An arginine on a helix of the target, ringed by acidic side chains from both antibody chains, was the most distinctive residue of this site. The target was a WGR domain-containing protein from Candidatus Accumulibacter, possibly a single domain of it, and the binder was an antibody Fv. All structures and outcomes described here were computed, not measured.

Target sequence: MRVRWETSTRYYEVRLMRDLLQDWVLVVSRGGKTSRLGALRTLFVSSEEEGMKMIEALEKVRTRRGYVRVPV

Starting Fv: VH: QVQLVQSGAEVKKPGASVKVSCKASGYTSKYLDFHWVRQAPGQGLEWMGTIDLYVGNVNYAQKFQGRVSMTRDTSTSTVYMELSSLRYEDTAVYYCARELPEVVDGFPVGFDEGLDYWGQGTLVTVSS VL: QSVLTQPASVSGSPGQSITISCTGTSSDVDLGDAVSWYQQHPGKAPKLMIYENNRIPSGVSSRFSGSKSGNTASLTISGLQAEDEADYYCFSEDDDFQYVFGGGTKLTVL

Numbering runs sequentially along each chain and follows no antibody scheme. Binder residues are marked heavy-chain or light-chain, and unmarked residues belong to the target.

The ringed arginine was R65. In the starting model, heavy-chain CDR-H3 lay along the helix from E50 to R65, while CDR-H1 and CDR-H2 met the strand carrying R41, L43 and F44. Light-chain CDR-L3 reached R10, R30 and the loop around S35. Each variant was made from the best design so far, called the parent, and compared with it.

## Variant 1: light-chain L31G

The binder with light-chain L31G was predicted to be comparable to the parent. This CDR-L1 leucine had only grazed R10, and the glycine grazed T9 instead. A side chain with so little contact presumably had little to lose. The parent was kept.

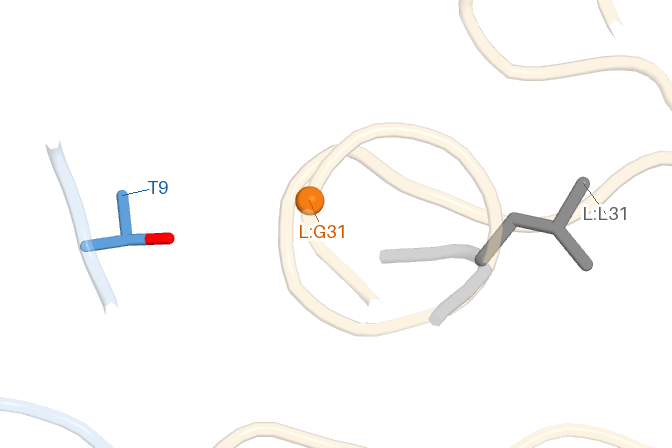
Light-chain L31G near target T9, with the old binder laid onto the new pose, the old side chain in gray, the new residue in orange and the target in blue. Throughout, dashed lines are the polar contacts of just the one model drawn; the description keeps to bonds found in a majority of the models.

## Variant 2: light-chain A34S

With light-chain A34S, predicted engagement with the target remained steady. Alanine and serine both sat at the fringe of R65, and the added hydroxyl found no hydrogen bond to the target. This CDR-L1 position seemed to accept either small residue, and the alanine stayed.

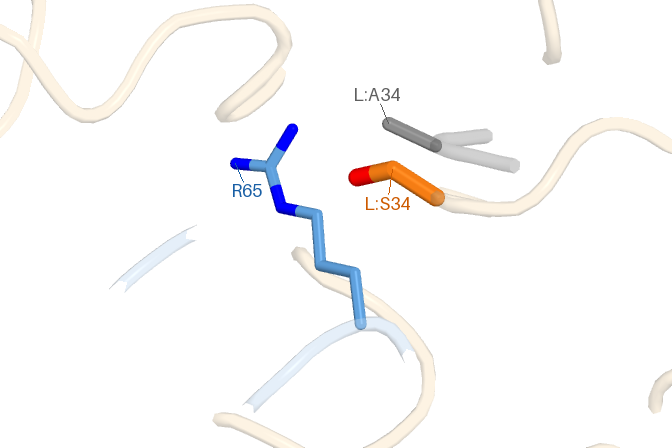
Light-chain A34S beside target R65.

## Variant 3: heavy-chain D33N

For heavy-chain D33N, the predicted affinity held steady. The CDR-H1 aspartate had formed a salt bridge with R41, whereas asparagine simply rested against that arginine. The amide preserved size and polarity, which suggested that the charge itself was dispensable. The parent was unchanged.

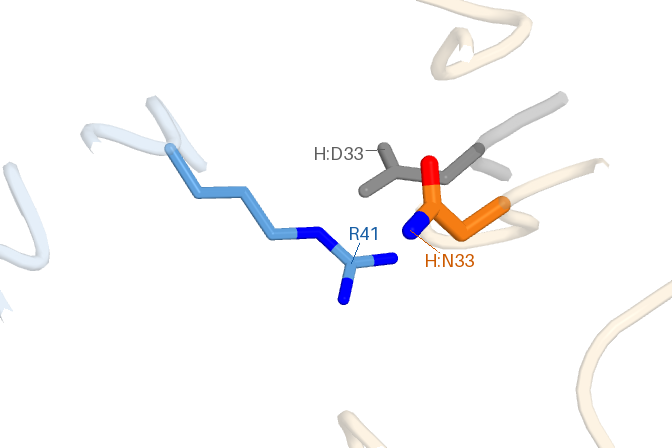
Heavy-chain D33N beside target R41.

## Variant 4: light-chain D33W and R55S

The variant with light-chain D33W and R55S was expected to bind about as strongly as the parent. In CDR-L1, the aspartate had lain against Y67 and hydrogen-bonded to it, while the tryptophan leaned on R10 instead. In CDR-L2, serine removed a positive charge close to R64 and made no lasting contact. Light-chain E52 also lost its packing against R65, and light-chain E93 its backbone hydrogen bond to R10.

Relief of charge repulsion may have offset these losses, but the effects of the paired replacements could not be separated. Neither was carried forward.

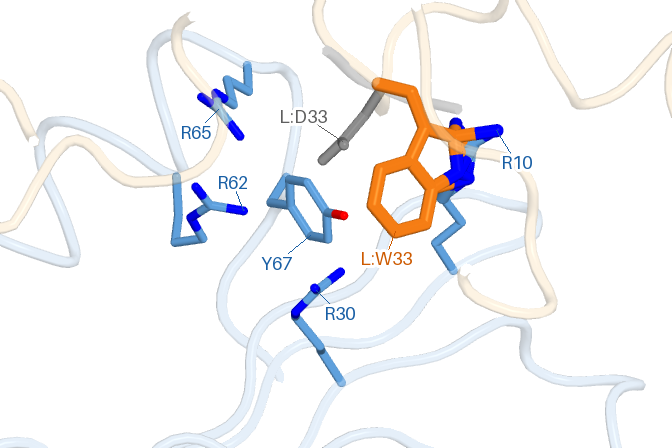
Light-chain D33W with target R10, R30, R62, R65 and Y67.

## Variant 5: heavy-chain F111A

The binder with heavy-chain F111A was a predicted match for the parent. The CDR-H3 ring had covered R41 and L43. Alanine gave up that packing but kept the backbone hydrogen bond to R65, and heavy-chain Y31 gained a backbone hydrogen bond to R41. The ring apparently mattered less than its contacts implied, though it stayed in the parent.

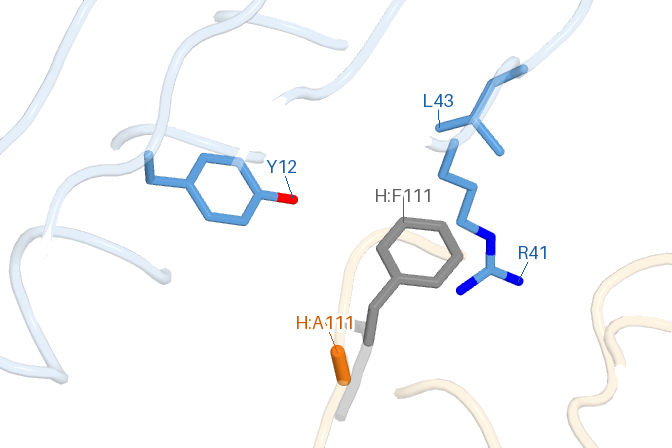
Heavy-chain F111A with target Y12, R41 and L43.

## Variant 6: heavy-chain Y54L

With heavy-chain Y54L, modelled engagement intensified. The CDR-H2 tyrosine had rested against F44, yet the leucine had no consistent contact with the target, so the contacts did not explain the gain. This variant became the parent.

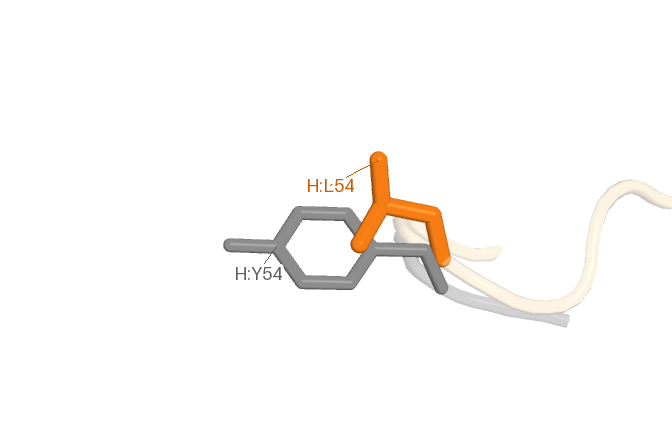
Heavy-chain Y54L, with the old binder laid onto the new pose and no target residue close enough to be drawn.

## Variant 7: light-chain D30N

For light-chain D30N, the computed affinity was about the same. The CDR-L1 aspartate had no stable partner, and asparagine only brushed T9 and R10, while light-chain D33 picked up packing against R65. Neutralizing an unpaired charge at the rim seemed to matter little, and the replacement was dropped.

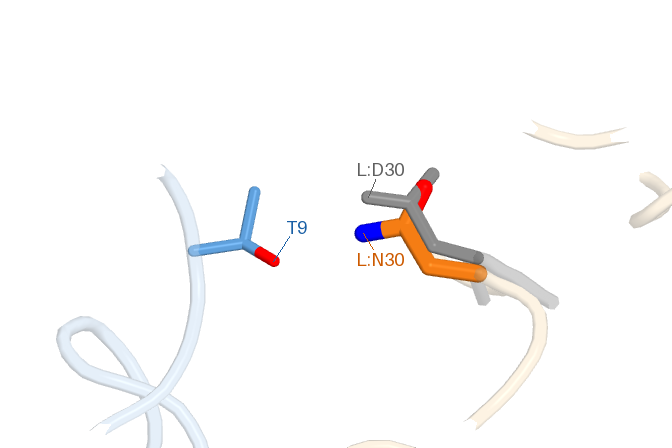
Light-chain D30N near target T9.

## Variant 8: heavy-chain D112T

The heavy-chain D112T variant was predicted to bind more strongly. This CDR-H3 aspartate had formed salt bridges with R30 and R65 in the starting model, but in the current parent it only skimmed R65, as did the threonine. The visible gain lay elsewhere, in a new salt bridge from light-chain D33 to R65.

Removing a poorly paired carboxylate from a crowded acidic cluster may have let a better placed one engage the arginine. This variant became the parent, carrying heavy-chain Y54L and D112T.

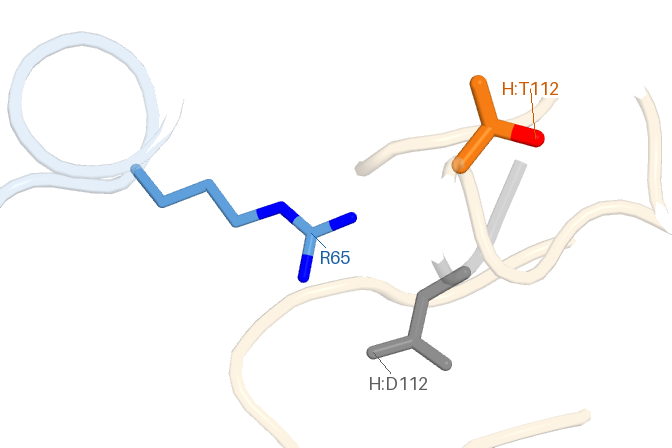
Heavy-chain D112T beside target R65.

## Variant 9: heavy-chain G110S

The binder with heavy-chain G110S was predicted to be far weaker than the parent. The CDR-H3 glycine had lightly touched V61 and R65, and serine held neither contact. Next door, heavy-chain F111 left L43 for Y12 and R30. The salt bridge from light-chain D33 to R65 disappeared, although heavy-chain Y31 gained a backbone hydrogen bond to R41.

Glycine takes little room and allows backbone angles that other residues resist, so even serine may have reshaped the loop. The glycine was retained.

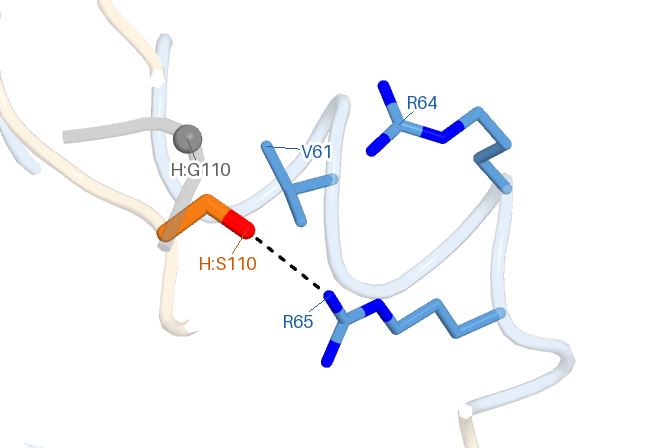
Heavy-chain G110S with target V61, R64 and R65.

## Variant 10: heavy-chain Y31K and E102Y

With heavy-chain Y31K and E102Y together, predicted engagement faded sharply. In the parent, the CDR-H1 tyrosine lay against L43 and hydrogen-bonded to the F44 backbone, and the CDR-H3 glutamate formed a salt bridge with R64. The variant could not be placed reliably on the target, so its contacts were unknown.

Both replacements made the binder more positive against an arginine-rich surface, but this variant alone could not apportion the loss. Both were discarded.

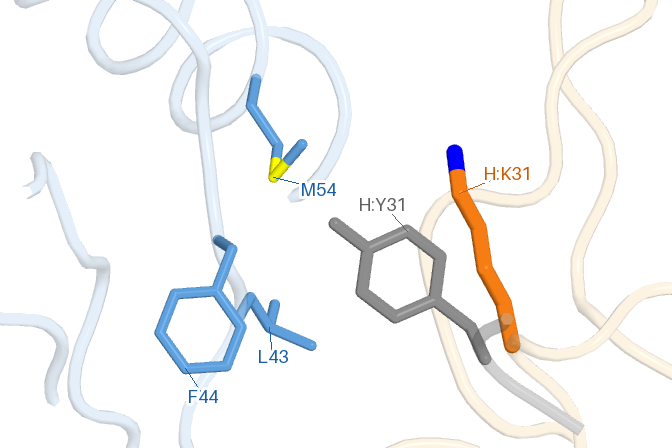
Heavy-chain Y31K with target L43, F44 and M54, the variant laid onto the earlier design's pose.

## Variant 11: heavy-chain Y31R

For heavy-chain Y31R, the predicted affinity declined steeply. Arginine kept the hydrogen bond to the F44 backbone but lost the tyrosine's packing against L43, and heavy-chain F111 also came away from L43. The hydrogen bond was evidently not enough. A positive group probably suited this nonpolar patch near R41 poorly, which would also fit the lysine in variant 10. The parent stood.

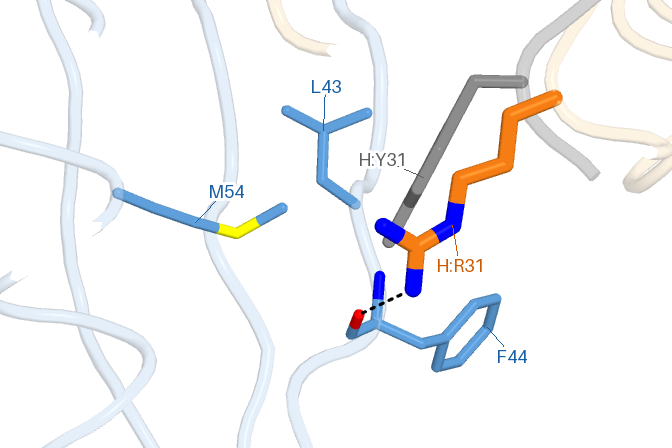
Heavy-chain Y31R with target L43, F44 and M54.

## Variant 12: heavy-chain D52E and light-chain D94W

The variant with heavy-chain D52E and light-chain D94W was predicted to bind less strongly. Neither acid at the CDR-H2 position held a target contact. In CDR-L3, the aspartate had grazed R10, and the tryptophan only grazed R10 and L37.

Larger changes appeared elsewhere. Heavy-chain N57 gained contacts with R41 and the T42 backbone, and heavy-chain N59 hydrogen-bonded to R41. Against that, heavy-chain F111 left L43, and salt bridges broke between heavy-chain E113 and R65 and between light-chain D95 and R10. The trade appeared unfavorable, though neither replacement could be singled out, and neither was kept.

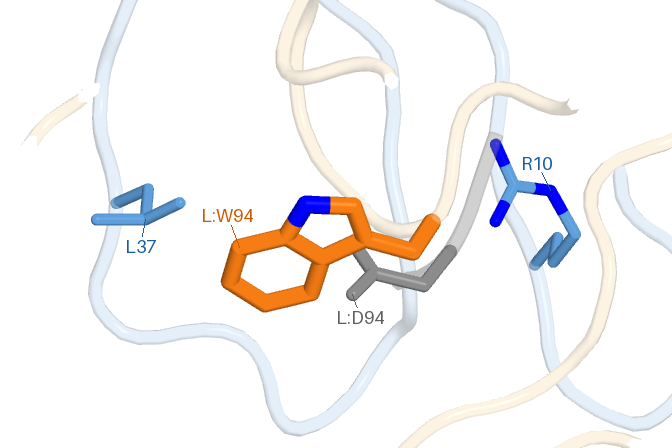
Light-chain D94W with target R10 and L37.

## Variant 13: heavy-chain E102Y

The binder with heavy-chain E102Y alone was predicted to be much weaker than the parent. As in variant 10, no trustworthy bound arrangement emerged, so this replacement was sufficient for a large loss. Tyrosine could not reproduce the glutamate's salt bridge with R64, and its bulk may also have disturbed CDR-H3. The glutamate stayed.

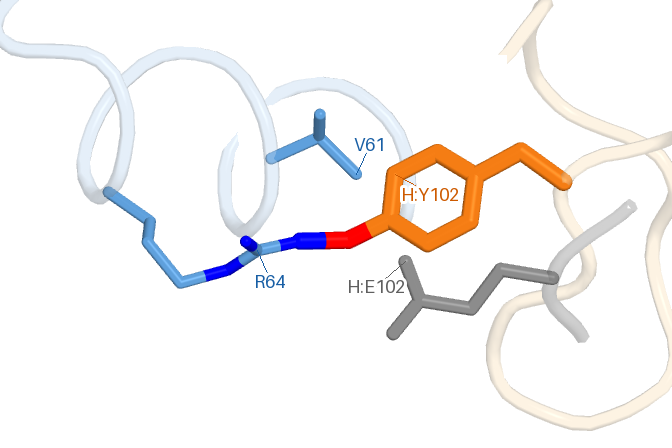
Heavy-chain E102Y with target V61 and R64.

## Variant 14: heavy-chain D33L

With heavy-chain D33L, computed engagement fell away markedly. The salt bridge with R41 gave way to a glancing contact. Heavy-chain D105 lost its packing against K60, and light-chain D95 traded its backbone hydrogen bond with G32 for one to S35.

Since asparagine had been tolerated in variant 3, lost charge alone was an unlikely cause. The position more probably needed a compact polar group beside R41. The leucine was not adopted.

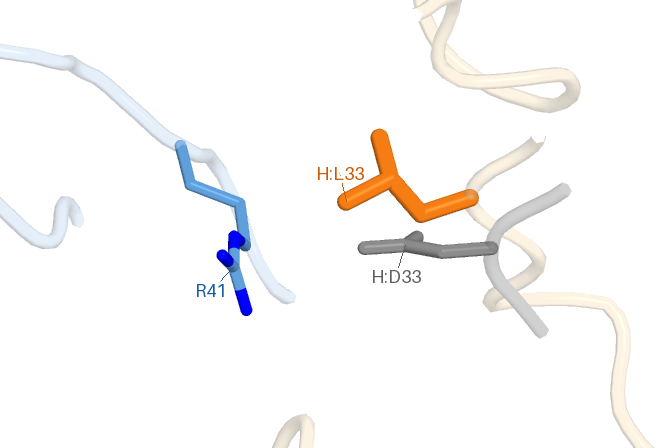
Heavy-chain D33L beside target R41.

## Variant 15: light-chain D33Y

For light-chain D33Y, the modelled affinity dropped sharply. The aspartate had joined R65 through a salt bridge and Y67 through a hydrogen bond and packing. Tyrosine lost these and only brushed R10 and R30. A new hydrogen bond to T9 and salt bridge with R10, both from light-chain D30, did not compensate.

Tryptophan had been tolerated here in variant 4, but alongside light-chain R55S and in a parent that lacked this salt bridge with R65. The aspartate may therefore have become more valuable after heavy-chain D112T. It was retained.

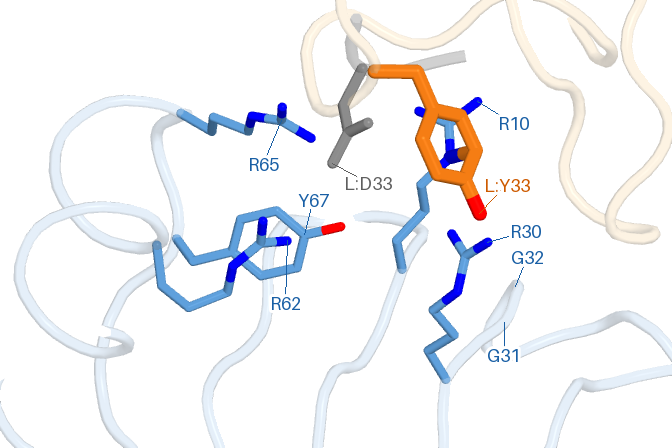
Light-chain D33Y with target R10, R30, G31, G32, R62, R65 and Y67.

## Variant 16: heavy-chain L54Y and light-chain F97V

The variant with heavy-chain L54Y and light-chain F97V was expected to bind more strongly. The heavy-chain leucine had settled against F44 in this parent, whereas the restored tyrosine made no lasting contact. In CDR-L3, phenylalanine had lain over L37, G38 and A39, and valine lay over R30, G38 and A39.

A compact branched side chain may have fitted well against the small residues G38 and A39, but valine was never tested alone and could not be given the credit. This variant became the parent, undoing the replacement from variant 6.

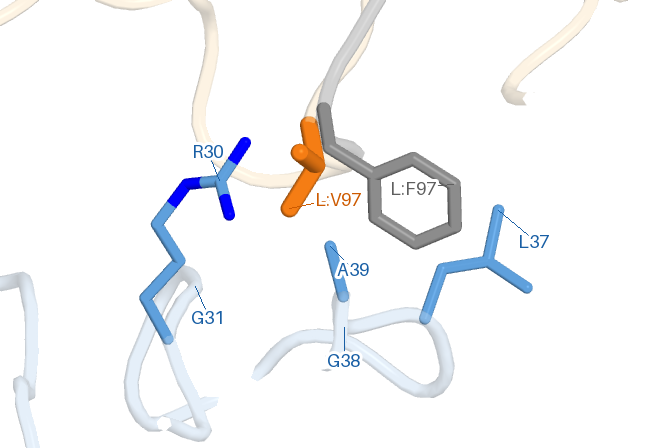
Light-chain F97V with target R30, G31, L37, G38 and A39.

## Variant 17: heavy-chain Y31I

The binder with heavy-chain Y31I was predicted to be on a par with the parent. Isoleucine kept the packing against L43 and gave up the hydrogen bond to the F44 backbone, while light-chain E52 gained packing against R64. Arginine had done the reverse at this position and fared much worse, so uncharged cover for L43 seemed the more important role. The parent kept its tyrosine.

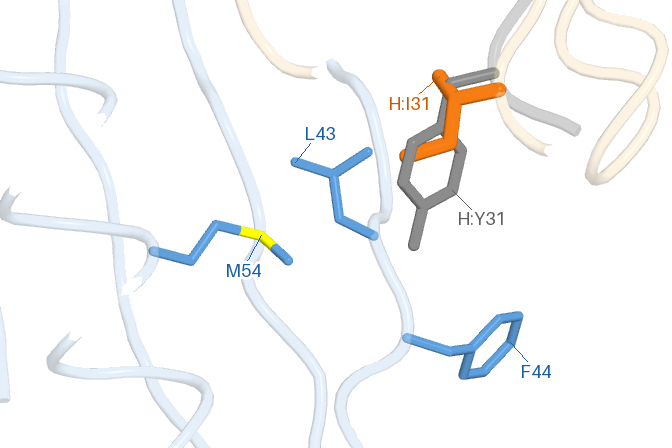
Heavy-chain Y31I with target L43, F44 and M54.

## Variant 18: heavy-chain E113D and light-chain D95L

With heavy-chain E113D and light-chain D95L, predicted engagement weakened. The shorter CDR-H3 acid still formed a salt bridge with R65. The CDR-L3 leucine kept the backbone hydrogen bond with G32 and lay against T9, R10 and G32, but lost the aspartate's salt bridge with R10.

Heavy-chain Y31 gained contact with M54, and light-chain D30 gained hydrogen bonds to T9 and R10. Meanwhile heavy-chain V104 came off V61, and light-chain A34 off R65. Either the lost charge pair or a shift along the helix could have contributed. Neither replacement was carried forward.

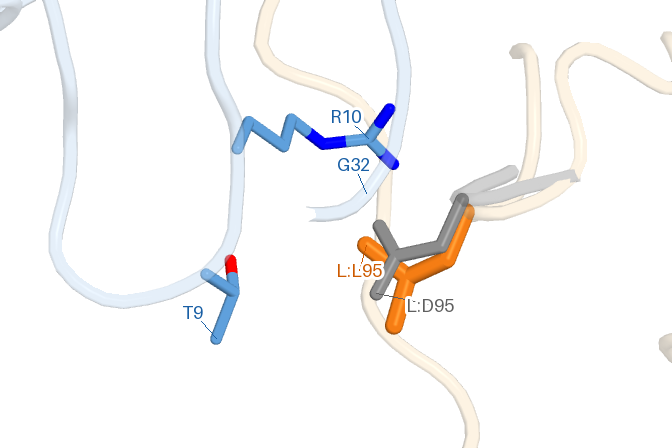
Light-chain D95L with target T9, R10 and G32.

## The resulting design

The best design overall was variant 16, which differed from the start only by heavy-chain D112T and light-chain F97V. It was predicted to bind far more strongly than the starting Fv, and its interface was modelled with confidence.

Final Fv: VH: QVQLVQSGAEVKKPGASVKVSCKASGYTSKYLDFHWVRQAPGQGLEWMGTIDLYVGNVNYAQKFQGRVSMTRDTSTSTVYMELSSLRYEDTAVYYCARELPEVVDGFPVGFTEGLDYWGQGTLVTVSS VL: QSVLTQPASVSGSPGQSITISCTGTSSDVDLGDAVSWYQQHPGKAPKLMIYENNRIPSGVSSRFSGSKSGNTASLTISGLQAEDEADYYCFSEDDDVQYVFGGGTKLTVL

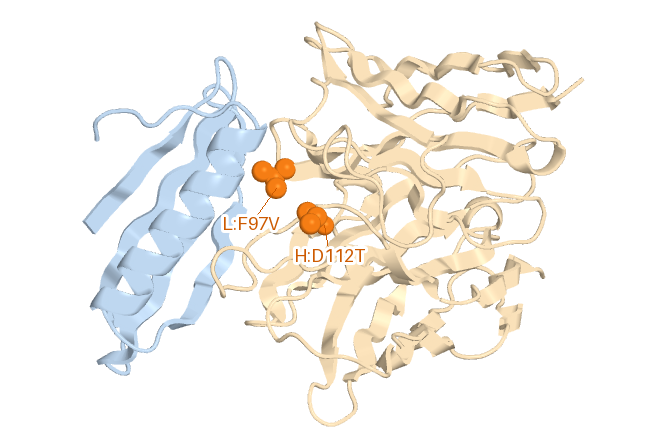
The whole final complex, with the target in pale blue, the binder in pale orange and the side chains that differ from the start as orange spheres.

## What this target wants

The predictions favored well placed acids facing the target's arginines. Heavy-chain E102 paired with R64, heavy-chain E113 and light-chain D33 with R65, and light-chain E52 with both. Light-chain E93 and D95 served the patch formed by R10 and R30. Among these, single replacements supported heavy-chain E102 and light-chain D33 most directly. More acid was not always better, since neutral threonine was preferred at heavy-chain 112.

Nonpolar contacts completed the modelled interface. Heavy-chain V104, F107 and V109 covered the helix, with heavy-chain D105 paired to K60, although none of these was varied. The predictions favored tyrosine or isoleucine at heavy-chain 31 against L43, aspartate or asparagine at heavy-chain 33 beside R41, and glycine at heavy-chain 110. Valine at light-chain 97 suited the best design, with the caveat that it arrived in a pair.

The changes they most disfavored were a positive charge at heavy-chain 31, leucine at heavy-chain 33, serine at heavy-chain 110, and tyrosine in place of the acids that held R64 and R65.